# Reshaping a nanobody against a bacterial acetyltransferase

The surface this nanobody covered, on a bacterial acetyltransferase, ran from a set of strands to the end of the chain, mixing hydrophobic side chains with charges and exposed backbone. Every structure and outcome here was computed, and none has been tested experimentally.

The target: MNEVRDNRAEQEFTLEVDGERAVAAYQLYGDEIVFTHTVVPPAIEGRGVGSRLIRVALDSARDRGLKVLPQCPFVADFIRKHPGYRDLVG

The starting nanobody, numbered sequentially rather than by an antibody scheme: QVQLVESGGGLVQAGGSLRLSCVVSGSIFDTYAMGWYRQAPGKQRELVAAIRSSGRTLYVDSVKGRFTISKDNAKKTVYLQMNSLKPEDTADYFCNLFGLSGSVAQVWGQGTQVTVSS

Modelled complex:
């Protein structure tokens, strides 16, 4: 089972599924993390890959004490649908 | 539909000041933050400053202490006060909204050009 990785040098979380790579890119500014865009290849769409990626990314931000700025619409929608993450945005 | 109109750019000497405005029109949307970005020729568009719905602000290091982001919710307008301008601040400046739903395409305005002469 592949796991979500935080590739800090590239500033992106990644998850590989069936040879395809999903990416959640970010930028750090002090204690703020800006999620800029999310890419899920068409071959693995509709399988919960994006949600799994973003859940791990947001849990990581919480564990690191970061405040989240969801520039990426996918991340913004995810937070809207999962109220337990809304405190990271405030 | 969300539409963004930036204004207030121009030519200014180093050390000078400009105030940019961004009028957001269209239907009212929930937002998490509003931001200003800039793009110099041949470079990627980069975040400059953001203001959250709570009023909390974020500035990139290169502009801290010189730029101030603010907003007027009644006018649906975001401002960027730029003081102590430097030639490296020369760029096209754009505003955008954070937290728009994934079902609404992100829309960029035409931007407003800031040129800082030495």
């Amino acid at each position: 089972m592949n796991e979500v990785r935080d590739n800090r040098a590239e500033q992106e979380f990644t998850l590989e599924v069936d040879g395809e790579r999903a990416v959640a890119a970010y930028q750090l500014y002090g204690d703020e993390i800006v999620f800029t865009h999310t890419v899920v290849p068409p071959a693995i769409e509709g399988r919960g890959v994006g949600s799994r990626l973003i859940r791990v990314a947001l849990d990581s931000a919480r564990d690191r004490g970061l405040k989240v700025l969801p520039q990426c619409p996918f991340v913004a929608d995810f937070i809207r649908k999962h109220p337990g993450y809304r405190d990271l945005v405030g | 539909q969300v539409q963004l109109v930036e204004s207030g750019g121009g030519l200014v000497q180093a050390g000078g000041s400009l105030r940019l405005s961004c009028v957001v029109s269209g239907s009212i949307f929930d937002t998490y933050a509003m931001g200003w970005y800039r793009q110099a020729p041949g470079k990627q568009r980069e975040l400059v400053a953001a203001i959250r719905s709570s009023g909390r602000t974020l500035y990139v290091d290169s502009v801290k202490g010189r730029f101030t982001i603010s907003k007027d919710n009644a006018k649906k307008t975001v401002y960027l006060q730029m003081n102590s301008l430097k030639p490296e601040d020369t760029a096209d400046y754009f505003c955008n909204l954070f937290g728009l739903s994934g079902s609404v395409a992100q829309v960029w305005g035409q931007g407003t050009q800031v040129t800082v002469s030495s």

At the outset, the binder's CDR1 rested on target Pro70 and Val89, CDR2 reached Tyr29 and Glu32, and CDR3 met Leu69 and Gln71. Each candidate was built on, and compared with, the best design so far: the baseline.

## Arginine 52 to valine

We began with arginine 52 to valine, which outperformed the baseline in predicted binding. This CDR2 arginine had formed a salt bridge with target Glu32 and hydrogen bonds to the Val68 and Val89 backbone. Valine simply packed against Val89, while binder Arg56 picked up that residue's backbone and binder Asp30 paired with target Arg80. Perhaps the smaller side chain let its neighbours settle. This became the baseline.

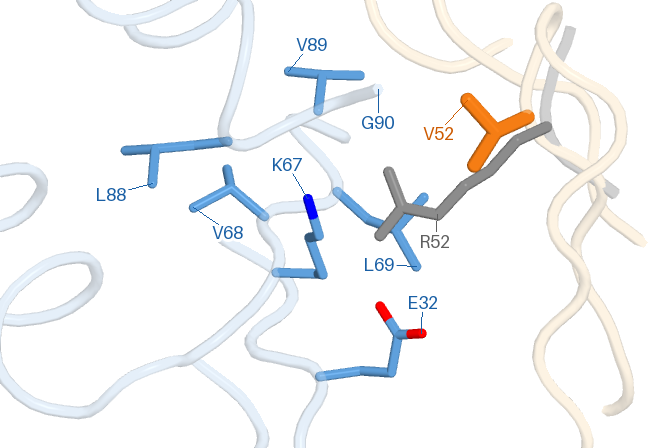
Arginine 52 to valine near target Glu32, Val68 and Val89, with the old side chain gray, the new one orange and target residues blue. In every panel, a dashed line is a polar contact in that particular model; only those that persist from model to model count as bonds in the text.

## Alanine 33 to isoleucine

The predicted outcome for alanine 33 to isoleucine was a loss. In CDR1, alanine had grazed target Leu69; isoleucine packed against Leu69, Pro70 and Val89. But the binder shifted, costing its Asp30 salt bridge and some Tyr32 packing, which may have outweighed the added contact.

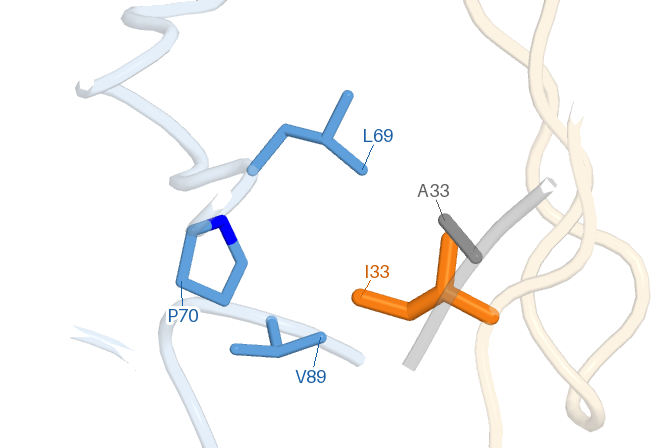
Alanine 33 to isoleucine beside target Leu69, Pro70 and Val89.

## Glycine 99 to tyrosine

With glycine 99 to tyrosine, the target was expected to be held far more weakly. The backbone of this CDR3 glycine had hydrogen-bonded to target Pro70 and Arg80. Tyrosine yielded no reliable binding arrangement, suggesting little room for a ring.

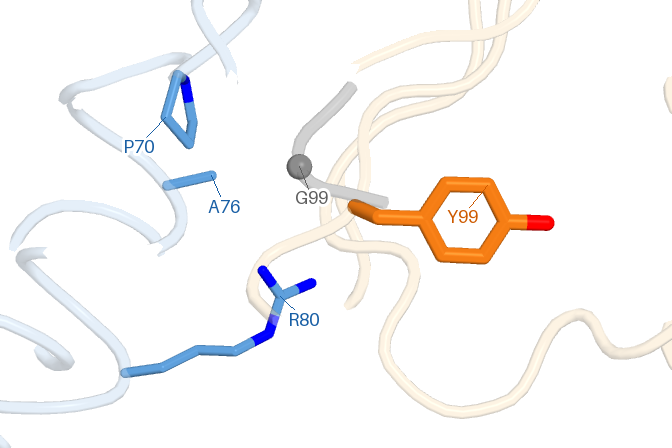
Glycine 99 to tyrosine, laid onto the earlier pose, near target Pro70, Ala76 and Arg80.

## Phenylalanine 98 to lysine

Carrying phenylalanine 98 to lysine, the binder fell far below the baseline in predicted binding. The CDR3 ring had lain against target Leu69 and Gln71, and no convincing complex emerged with lysine. A charge probably suited that partly hydrophobic spot poorly.

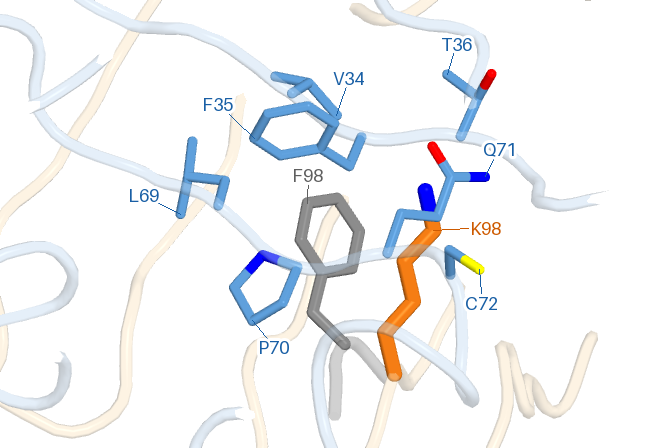
Phenylalanine 98 to lysine, laid onto the earlier pose, near target Leu69, Pro70 and Gln71.

## Leucine 58 to valine and serine 101 to glutamine

Together, leucine 58 to valine and serine 101 to glutamine brought a predicted loss. In CDR2, leucine had covered target Tyr29, Glu32 and Leu69; the shorter valine reached only Glu32. In CDR3, glutamine skimmed target Arg80, as serine had. The binder's Asp30 salt bridge also disappeared, though neither replacement could be blamed alone.

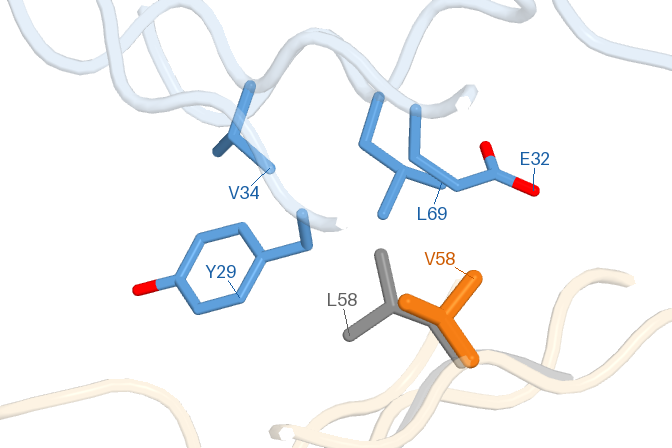
Leucine 58 to valine beside target Tyr29, Glu32 and Leu69.

## Phenylalanine 98 to serine

Adopting phenylalanine 98 to serine meant a weaker predicted hold. Serine only brushed target Pro70 and Gln71. Binder Ala50 took up contact with target Leu69, apparently a poor substitute for the ring, and binder Asp30 again lost its salt bridge.

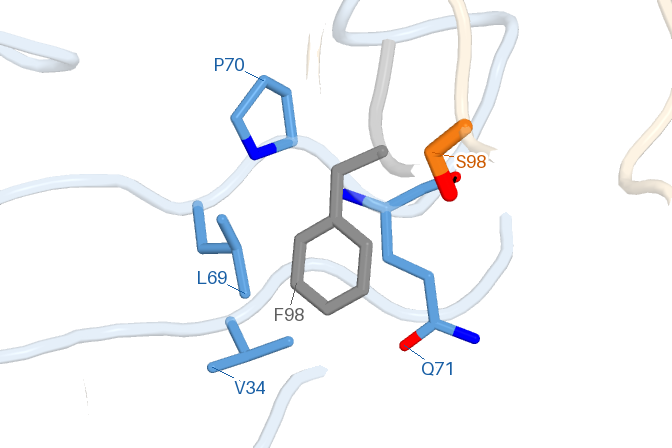
Phenylalanine 98 to serine beside target Leu69, Pro70 and Gln71.

## Glycine 102 to leucine

The candidate with glycine 102 to leucine beat the baseline in modelled binding. Glycine had made no lasting contact. Leucine packed against target Pro73 and Phe74, while its backbone and binder Ser101 hydrogen-bonded to target Asp77. This extra CDR3 foothold plausibly outweighed the contacts that binder Tyr32 gave up. It became the baseline, alongside Val52.

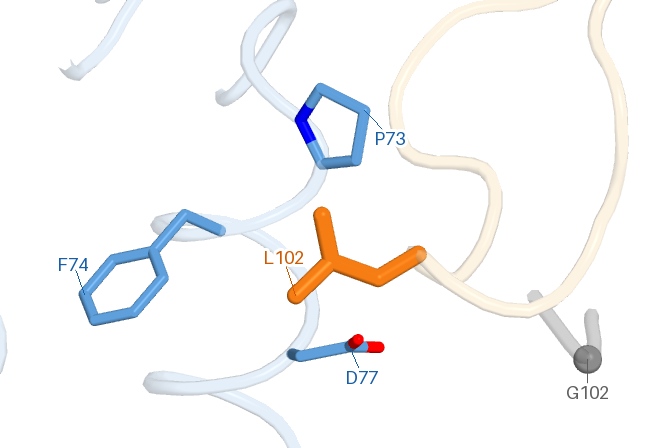
Glycine 102 to leucine beside target Pro73, Phe74 and Asp77, with the old binder laid onto the new pose.

## Glycine 99 to threonine

For glycine 99 to threonine, the computed result was a large loss. Glycine's hydrogen bonds to target Pro70 and Arg80 vanished, and threonine found no stable partner. Even a modest side chain seemed to disturb the loop.

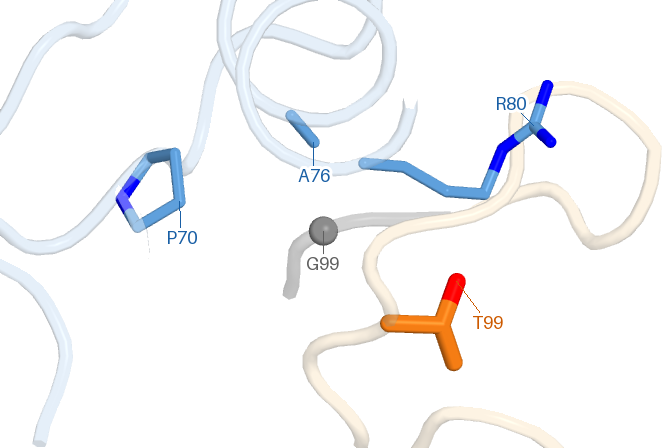
Glycine 99 to threonine near target Pro70, Ala76 and Arg80.

## Alanine 33 to isoleucine and glycine 99 to threonine

Combining alanine 33 to isoleucine with glycine 99 to threonine loosened the predicted hold. Isoleucine packed on target Leu69 and Val89 in a shifted pose, while threonine again lacked glycine's bonds. The loss was smaller than with threonine alone, so isoleucine may have partly compensated.

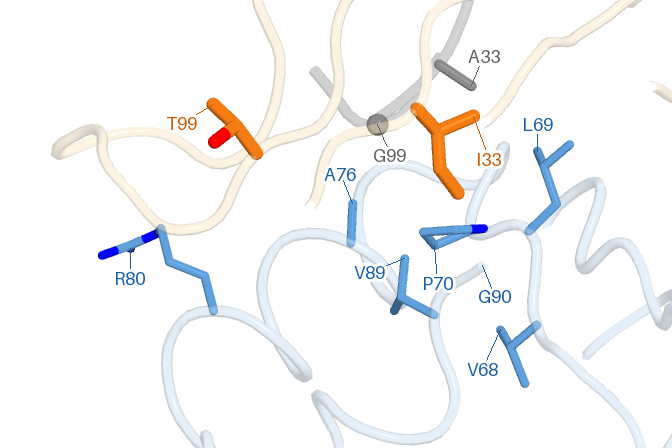
Alanine 33 to isoleucine and glycine 99 to threonine near target Leu69, Pro70, Arg80 and Val89.

## Glutamine 106 to aspartate

The binder bearing glutamine 106 to aspartate badly trailed the baseline in predicted binding. Neither side chain at this CDR3 position consistently touched the target, so direct contacts offered no explanation. Binder Ser101 and Leu102 did lose their bonds to target Asp77, hinting at an indirect effect.

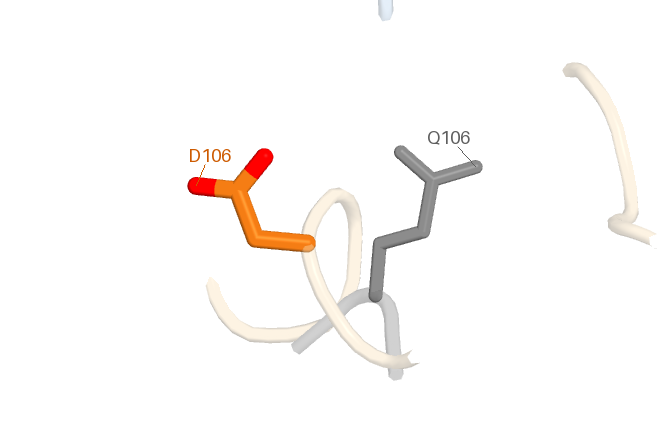
Glutamine 106 to aspartate, with no target residue close enough to be drawn.

## Tyrosine 32 to leucine and leucine 58 to tyrosine

Tyrosine 32 to leucine with leucine 58 to tyrosine produced a large predicted loss. The CDR1 tyrosine had spanned target Pro70, Ala76, Arg80 and Val89, and the CDR2 leucine had rested on Tyr29 and Glu32. No dependable pose remained; the lost ring, the added bulk or both could have been responsible.

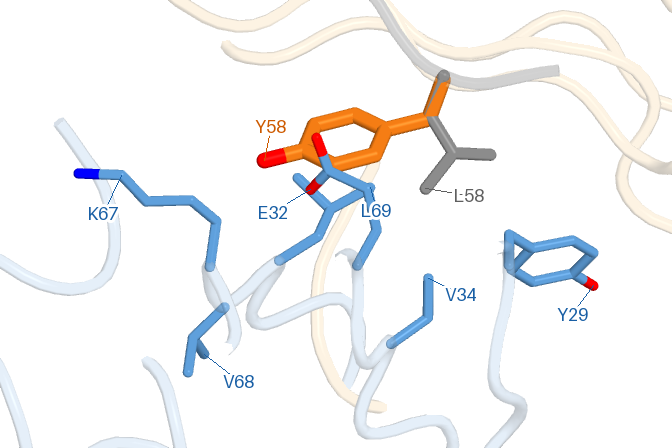
Leucine 58 to tyrosine, laid onto the earlier pose, near target Tyr29 and Glu32.

## Threonine 31 to isoleucine

With threonine 31 to isoleucine, the target was expected to be held about as tightly. This CDR1 position went from no persistent contact to grazing target Arg80, while binder Tyr37 lost its hydrogen bond to target Gln71. The baseline stayed.

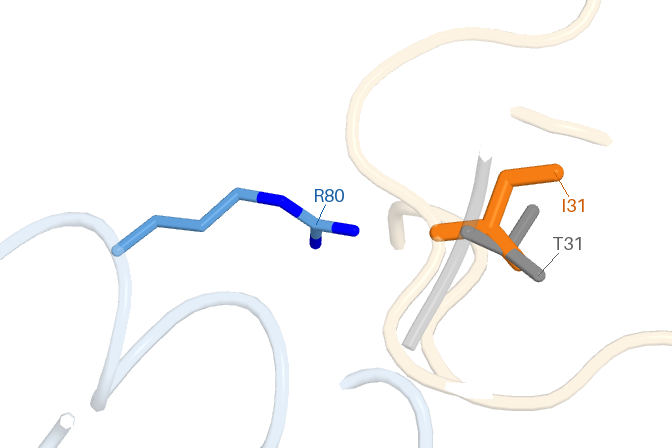
Threonine 31 to isoleucine near target Arg80.

## Arginine 56 to serine

The candidate carrying arginine 56 to serine fell far short in predicted binding. This CDR2 arginine had lain along target Glu32 and Lys67, salt-bridged Glu32 and hydrogen-bonded to the Val68 and Val89 backbone. Serine, short and neutral, presumably could not span those partners, and no credible pose was found.

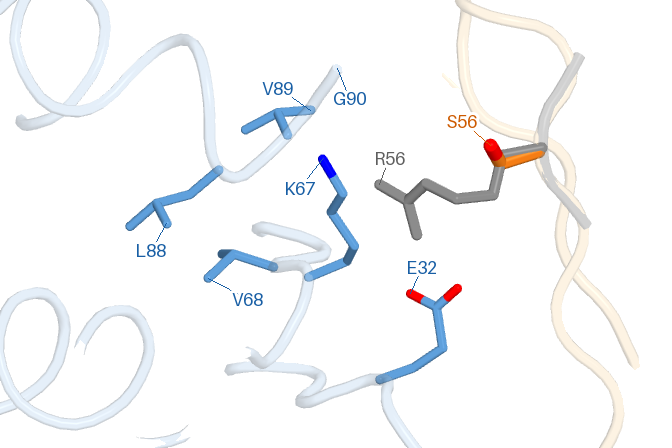
Arginine 56 to serine, laid onto the earlier pose, near target Glu32, Lys67, Val68 and Val89.

## Alanine 50 to methionine and phenylalanine 98 to asparagine

The modelled outcome of alanine 50 to methionine plus phenylalanine 98 to asparagine was a large loss. In CDR2, methionine packed on target Leu69, which alanine had merely brushed, but asparagine only skimmed Gln71, and the binder moved. Losing the ring probably contributed, although the pairing left that uncertain.

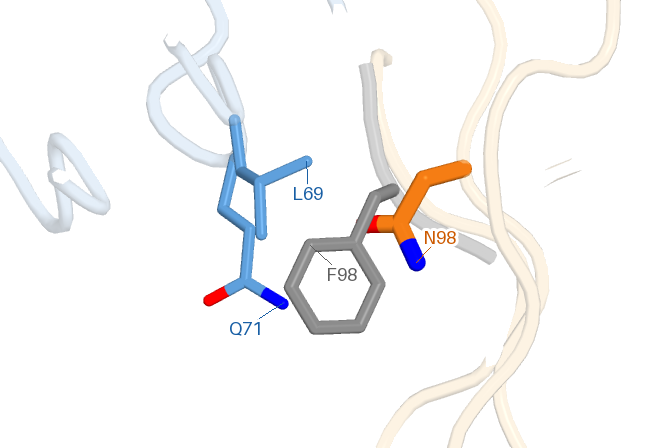
Phenylalanine 98 to asparagine beside target Leu69 and Gln71.

## Leucine 58 to valine and phenylalanine 98 to isoleucine

Taking leucine 58 to valine and phenylalanine 98 to isoleucine greatly weakened the predicted hold. The old side chains had covered target Tyr29, Glu32, Leu69 and Gln71; their smaller successors gave no trustworthy complex. Keeping both positions hydrophobic was apparently not enough.

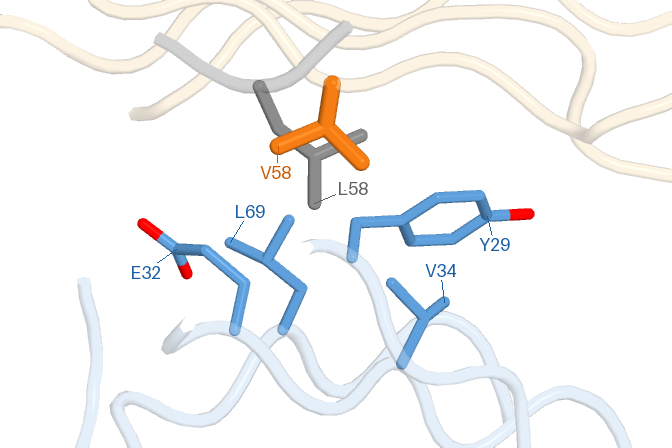
Leucine 58 to valine near target Tyr29, Glu32 and Leu69.

## Threonine 31 to isoleucine and alanine 33 to isoleucine

Carrying threonine 31 to isoleucine and alanine 33 to isoleucine, the binder surpassed the baseline in predicted binding. Previously marginal, the two positions now packed on target Val89 and Leu69 respectively. The pose shifted: binder Tyr32 lost packing, Asp30 paired with target Arg86, and Arg56 bonded to the target's Gly90 backbone, though close to the like-charged Lys67.

Neither replacement had helped alone, so they may have cooperated, but Ile33 had been tried alone only before Leu102 arrived. Both joined the baseline.

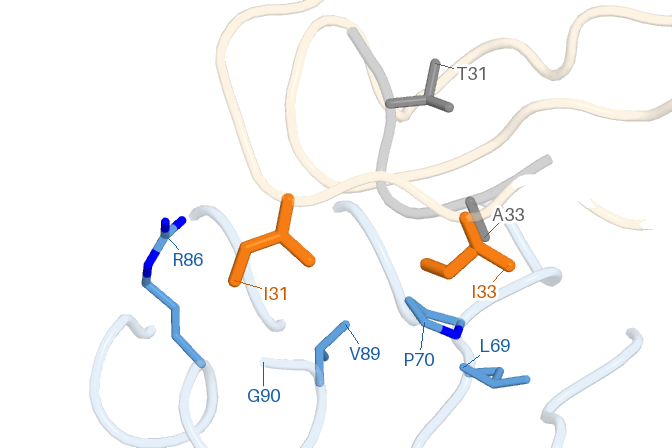
Threonine 31 and alanine 33 to isoleucine near target Leu69, Arg86 and Val89.

## Glycine 99 to threonine

On this baseline, glycine 99 to threonine gave a large predicted loss. Glycine now only grazed target Ala76, yet threonine, with no steady contact, shifted the binder and cost its Asp30 salt bridge and Tyr37 hydrogen bond. Glycine's value therefore probably lay in the loop shape it allowed.

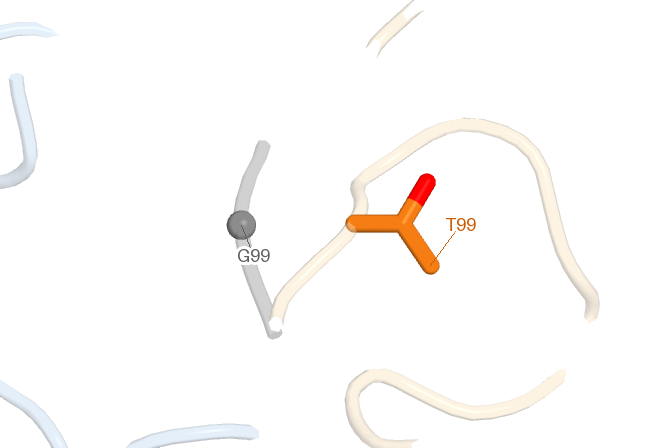
Glycine 99 to threonine, with the old binder laid onto the new pose and no target residue close enough to be drawn.

## What the target wanted

The best design carried Ile31, Ile33, Val52 and Leu102. Its predicted binding was far better than the start's, with moderate confidence in the interface.

Its sequence: QVQLVESGGGLVQAGGSLRLSCVVSGSIFDIYIMGWYRQAPGKQRELVAAIVSSGRTLYVDSVKGRFTISKDNAKKTVYLQMNSLKPEDTADYFCNLFGLSLSVAQVWGQGTQVTVSS

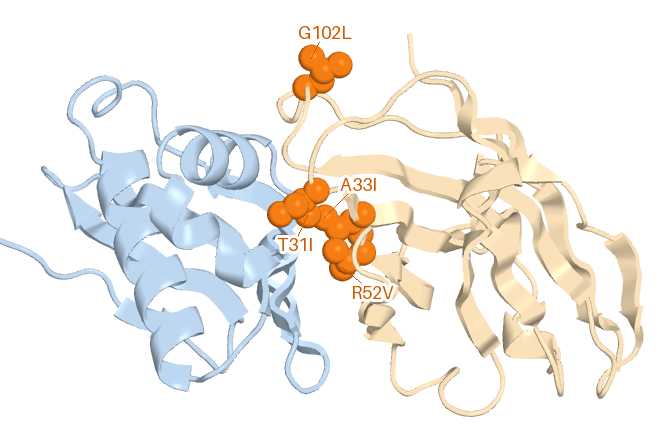
The whole final complex, with the target pale blue, the binder pale orange and side chains that differ from the start as orange spheres.

The predictions favored hydrophobic cover for target Leu69 and Val89, supplied by binder Ile33 and Ile31 together, and the Phe98 ring across target Leu69, Pro70 and Gln71. Binder Leu47, Leu58 and Val60 covered target Tyr29, while binder Leu100 met target Ile79 and Arg86. Among polar contacts, a long, positive Arg56 reached target Glu32, binder Asp30 paired with target Arg86, and binder Tyr37 and Gln106 hydrogen-bonded to target Gln71.

They also favored a compact valine at binder position 52 and leucine at 102, although the latter's early contacts were not among those of the final interface. They argued against enlarging Gly99, trading Phe98 for a charged or small polar residue, shortening Arg56 or putting aspartate at 106. Changing Leu58 also looked unwise, though it was never tested alone.